The starting design is a 63-residue helical minibinder set against a YdhG-like domain-containing protein from Microbulbifer. Nothing here is measured: the structures and outcomes alike are computed predictions.

Target sequence: MDTSSQSIPTSIPSLLADYLSPLSPQRSERLHKLHNLVTANYPDANLSLKYKMPTYEQGAGWVALASQKQYVSVYTCERAHIQPYLDKHPKTKCGTGCLNFRDNDDIVFEDLKPVLASAFSKK

Starting binder sequence: SKLEELRQRLRSLIASGADPFALLDAVEEFEKENGISMAELIEIHRDEFEEIFGEGFADNWKQ

Binder Phe21, in helix 2, lies among target Lys50, Tyr51, Met53, Thr55 and Trp62, while its neighbours Asp19 and Pro20 meet target Trp62 and Cys77. Binder Leu24, Asp25, Glu28, Met38 and Trp61 gather around target Tyr51. In helix 3, the backbone of Glu51, Ile52 and Phe53 hydrogen-bonds to target Thr96 and Asn100, and helix 4 reaches target Gln68 and Lys69.

Q: In round 1, F53M replaces an aromatic ring in binder helix 3 with a flexible thioether chain. What happens?

A: Predicted binding is improved. Like phenylalanine, binder Met53 rests against target Tyr75 and hydrogen-bonds through its backbone to target Asn100. Elsewhere, binder Ala18, Phe21 and Phe57 gain contact with target Thr96, Ala64 and Gln68 respectively, while Asp19 lets go of target Trp62 and Pro20 of target Cys77. The more pliable side chain may let the whole interface settle. F53M is carried forward in the running best.

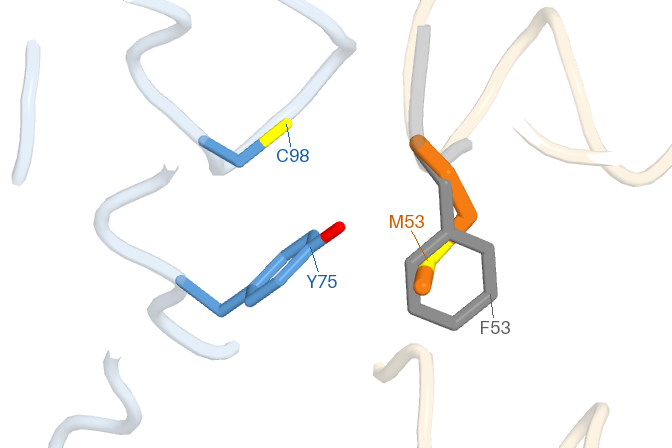
F53M with target Tyr75 and Cys98, showing the old side chain in gray, the new one in orange and target residues in blue. Each close-up shows one of several predicted models, with close polar atoms joined by dashes; the text goes by what most predictions agree on, which may be fewer bonds.

Q: Round 2 shortens an acidic side chain in binder helix 2 with E28D. How does it compare?

A: Predicted binding is essentially unchanged. Glu28 both touches and hydrogen-bonds to target Tyr51, whereas Asp28 keeps the contact without the bond. That bond therefore seems to contribute little, and the running best retains Glu28.

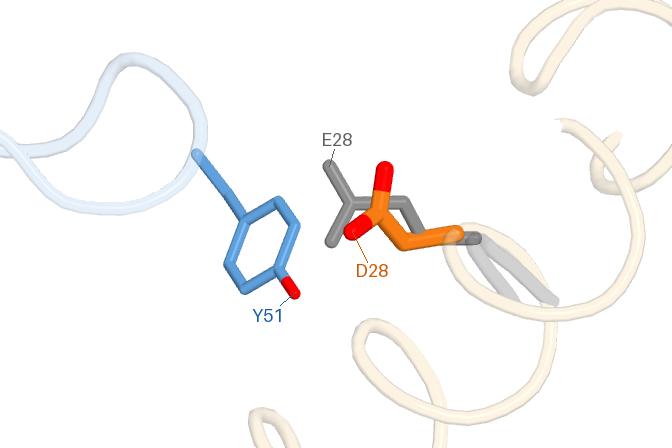
E28D beside target Tyr51.

Q: What follows in round 3, when F57Y adds a hydroxyl to a ring in binder helix 4?

A: The design is predicted to bind more tightly. Phe57 lies against target Gln68, but Tyr57 only grazes target Gln68, Tyr71 and Tyr75, so its own contacts do not explain the gain. The effect may be indirect: binder Ala18 picks up target Glu78, although binder Asn60 loses a packing contact with target Lys69. The running best is now F53M/F57Y.

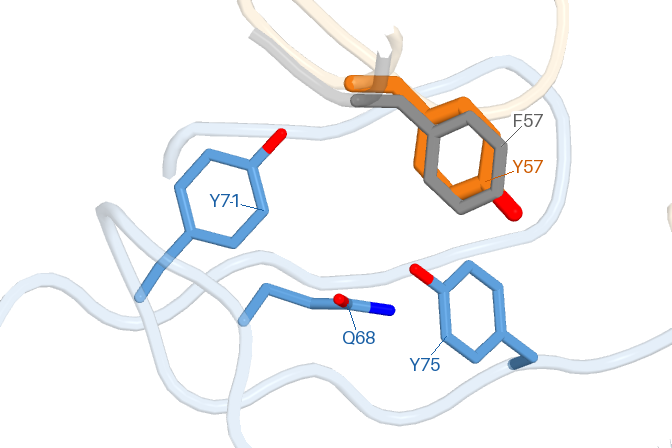
F57Y with target Gln68, Tyr71 and Tyr75.

Q: Round 4 brings P20V, at the start of binder helix 2. What does valine do in place of proline?

A: Predicted affinity is far lower. In the running best, Pro20 sits against target Trp62 and Tyr75, whereas valine merely brushes Trp62. Binder Asp19 regains its bond to Trp62, but binder Ala18 loses a backbone-to-backbone hydrogen bond with target Cys77, along with its contacts to target Glu78 and Thr96. Proline's rigid ring probably both fits the aromatic surface and positions the preceding loop.

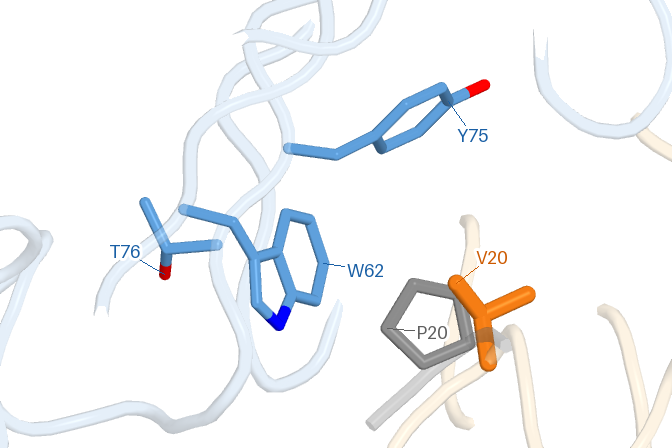
P20V near target Trp62, Tyr75 and Thr76.

Q: In round 5, G56D puts a carboxylate on the binder loop between helices 3 and 4. What is the effect?

A: The mutation is predicted to be harmless, with no clear benefit. Gly56 is only just in reach of target Gln70 and Tyr71, and Asp56 forms a hydrogen bond to Gln70. The cost of drawing a charged group away from water may cancel what the bond offers. Glycine stays in the running best.

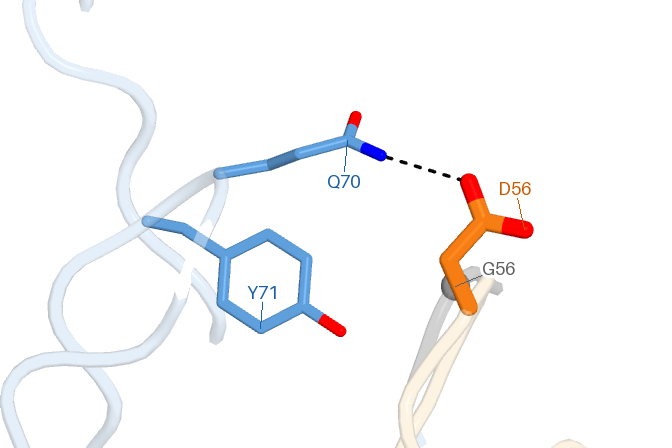
G56D alongside target Gln70 and Tyr71.

Q: Round 6 introduces a positive charge into binder helix 2 through L24K. How does the design fare?

A: It is predicted to bind much more weakly. Leucine and lysine both lie against target Tyr51, so the contacts alone do not account for the drop. A plausible reading is that this site needs a compact nonpolar group and accommodates a charge poorly.

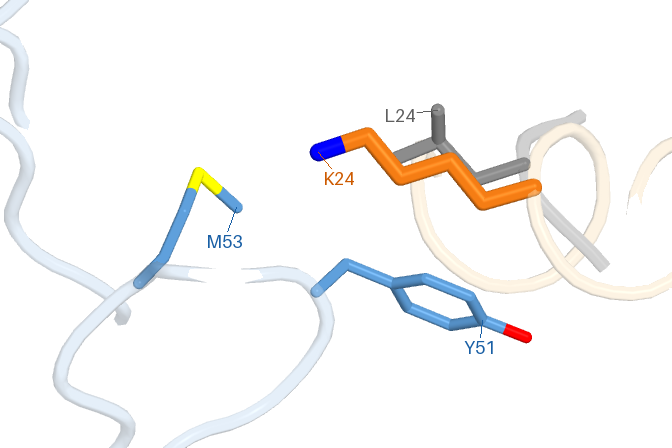
L24K with target Tyr51 and Met53.

Q: What comes of I52T in round 7, which makes a side chain in binder helix 3 smaller and more polar?

A: Predicted binding is reduced. The main-chain hydrogen bond from this position to target Thr96 survives, and binder Asp59 even gains contact with target Lys69. Neither explains the loss. Isoleucine may support the binder's own helix better than threonine does.

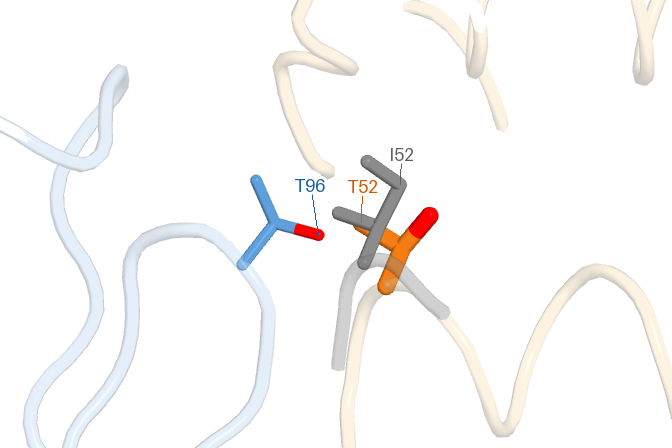
I52T next to target Thr96.

Q: Round 8 tests D19S, removing a charge from the binder loop before helix 2. What is the result?

A: The mutation is predicted to be very harmful. Serine touches target Cys77 just as aspartate does, yet neighbouring Ala18 loses its backbone bond to Cys77 and its contacts with target Glu78 and Thr96. Aspartate often caps the start of a helix, and here it may hold the loop in a shape that serine, though also a common cap, does not reproduce.

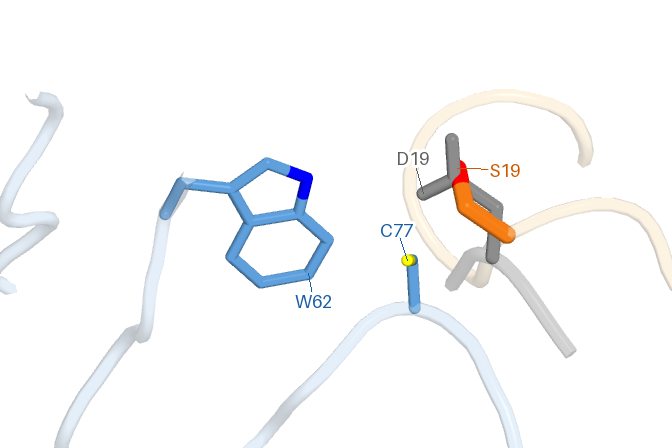
D19S with target Trp62 and Cys77.

Q: In round 9, G54Y places an aromatic side chain just after binder helix 3. How does that turn out?

A: Predicted binding is greatly reduced. Gly54 makes only glancing contact with target Tyr71, Cys94, Gly95 and Asn100. The variant cannot be placed reliably on the target, so its contacts are unknown. Tyrosine may be too large for the space, or the turn may need backbone angles that favor glycine.

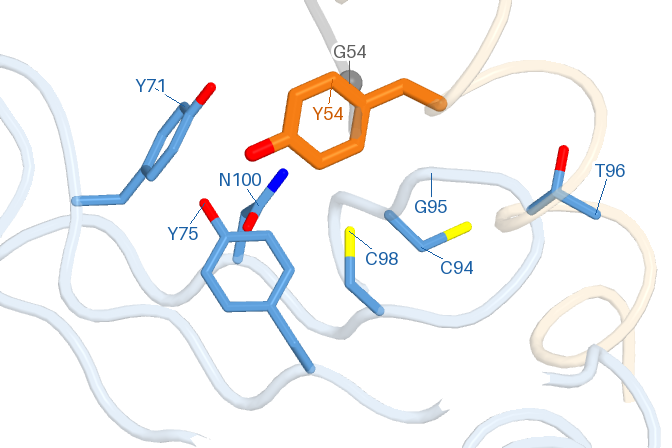
G54Y laid onto the earlier design's pose, with target Tyr71, Tyr75, Cys94, Gly95, Thr96, Cys98 and Asn100.

Q: Round 10 returns to binder position 24 with L24F. What does an aromatic ring do there?

A: Predicted affinity is much lower. Phe24 keeps leucine's contact with target Tyr51, and new contacts appear elsewhere, including binder Met53 with target Met53. However, binder Ala18 comes away from target Cys77, Glu78 and Thr96. Taken with L24K, this suggests that being nonpolar is not enough and that leucine's size and shape matter too.

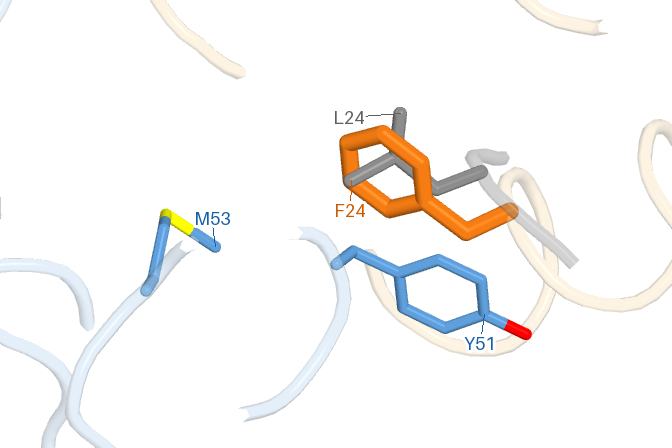
L24F beside target Tyr51 and Met53.

Q: E51A, in round 11, trims a glutamate in binder helix 3 to a methyl group. How does it compare with the running best?

A: This variant is predicted to bind more weakly. Ala51 preserves the backbone hydrogen bonding that Glu51 makes with target Thr96, leaving no lost contact to blame. Glutamate may contribute through longer-range electrostatics or by stabilizing the binder itself.

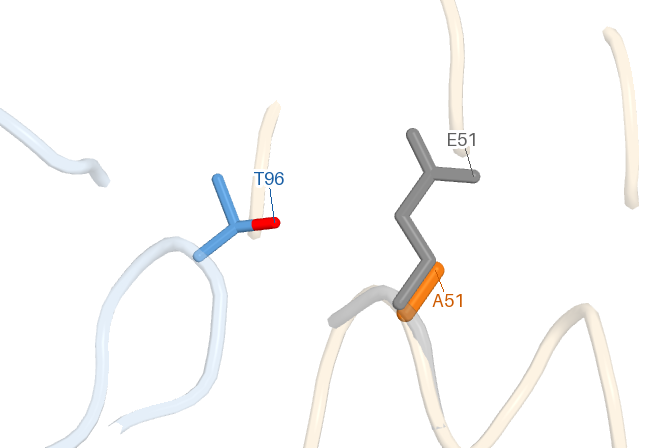
E51A near target Thr96.

Q: Round 12 keeps the charge at binder position 19 but lengthens the side chain, with D19E. What happens?

A: Predicted binding is sharply reduced. Glu19 still touches target Cys77 and adds a hydrogen bond to target Trp62, but binder Ala18 again loses target Cys77, Glu78 and Thr96. Negative charge alone is apparently insufficient, and aspartate's shorter reach may be what shapes the loop.

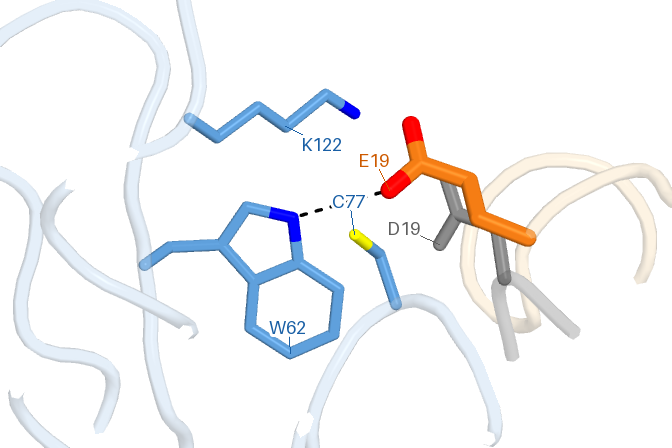
D19E with target Trp62, Cys77 and Lys122.

Q: What about D19V in round 13, which puts a branched nonpolar residue at the same site?

A: The design is predicted to bind far more weakly. Valine maintains the contact with target Cys77, while binder Ala18 loses the same partners as before. Since serine, glutamate and valine share this pattern, the loop likely depends on aspartate's particular combination of length and charge.

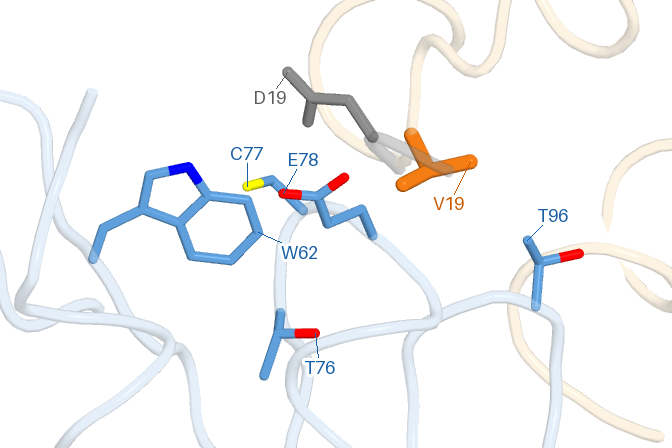
D19V among target Trp62, Thr76, Cys77, Glu78 and Thr96.

Q: In round 14, N60L exchanges an amide in binder helix 4 for a hydrocarbon of similar size. What is the outcome?

A: The exchange is predicted to be strongly harmful. Asn60 hydrogen-bonds to target Gln68 and the backbone of target Lys69, which a leucine side chain cannot do. The binder shifts on the target, Leu60 meets target Lys52 instead, and binder Ala18 loses its hold. Those polar bonds probably help fix the binder's orientation.

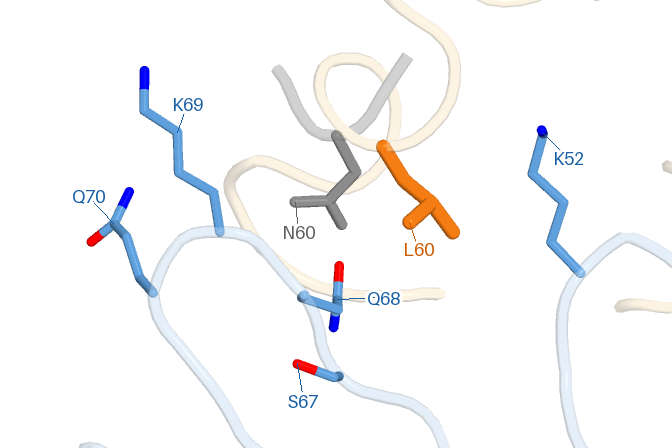
N60L with target Lys52, Ser67, Gln68, Lys69 and Gln70.

Q: Round 15 tries P20M, a long, flexible side chain at the start of binder helix 2. How does it do?

A: Predicted affinity is lower. Met20 keeps proline's contacts with target Trp62 and Tyr75 and also reaches target Met53, while binder Asp19 bonds to Trp62. Even so, binder Ala18 parts from target Cys77, Glu78 and Thr96, and the added contacts seem not to make up for that.

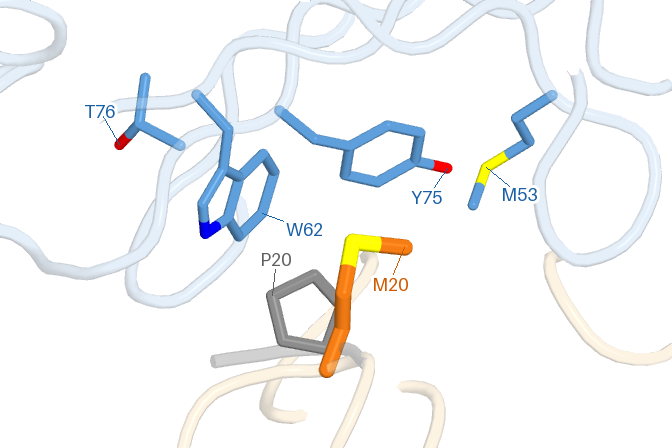
P20M near target Met53, Trp62, Tyr75 and Thr76.

Q: What does leucine do at that binder position, as P20L in round 16?

A: Predicted binding is reduced by a large margin. Leu20 touches target Met53 and Tyr75 but gives up proline's contact with target Trp62, and binder Ala18 is again dislodged. Every replacement tried for Pro20 costs those Ala18 contacts. Methionine may suffer least because it alone stays against both aromatic rings.

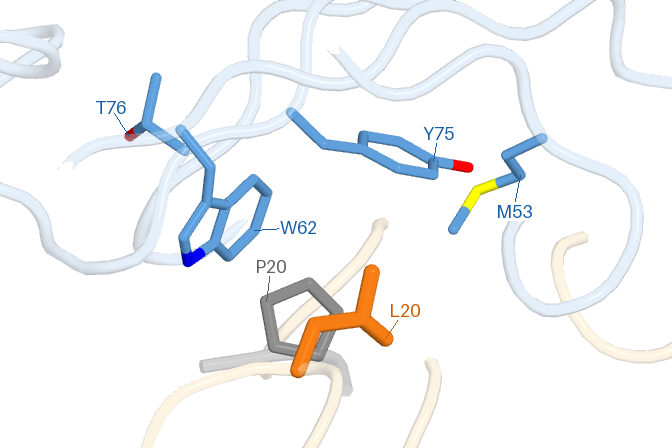
P20L with target Met53, Trp62, Tyr75 and Thr76.

The overall best design is F53M/F57Y, which is predicted to bind much more tightly than the starting design and has a confidently modelled interface.

Final binder sequence: SKLEELRQRLRSLIASGADPFALLDAVEEFEKENGISMAELIEIHRDEFEEIMGEGYADNWKQ

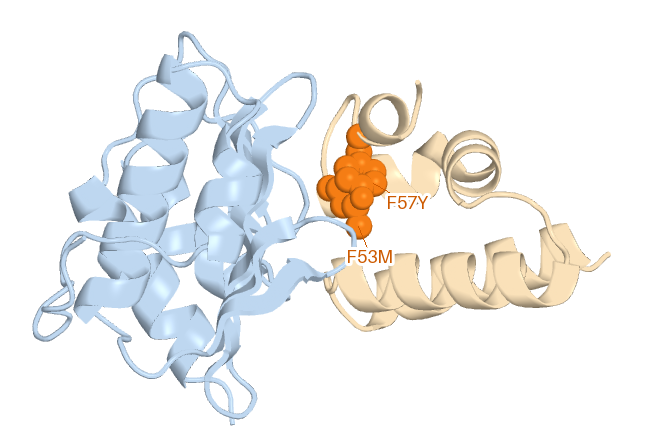
The whole final complex, with the target in pale blue, the binder in pale orange and the changed side chains, binder Met53 and Tyr57, as orange spheres.

Against this target, the predictions favor a binder that covers the aromatic surface with well-fitted nonpolar side chains. Binder Pro20 lies against target Trp62 and Tyr75, and Leu24 against target Tyr51. Binder Phe21 spans the patch around target Met53 and Trp62, though no round varies it. Methionine is preferred to phenylalanine at binder position 53, and tyrosine to phenylalanine at 57, perhaps for indirect reasons.

The predictions also favor precise polar contacts around that surface. The backbone of binder Ala18 pairs with target Cys77, apparently supported by Asp19 and Pro20. Binder Glu51 and Ile52 present their backbone to target Thr96 and do better than the smaller residues tried, while the amide of binder Asn60 engages target Gln68 and Lys69. Aspartate is tolerated at binder positions 28 and 56.

The changes to avoid in the binder are bulk at Gly54, a positive charge or aromatic ring at Leu24, a hydrocarbon at Asn60, and replacement of Asp19 or Pro20. An extra contact is no guarantee of higher predicted affinity, especially when it comes with the loss of the Ala18 loop's hold on the target.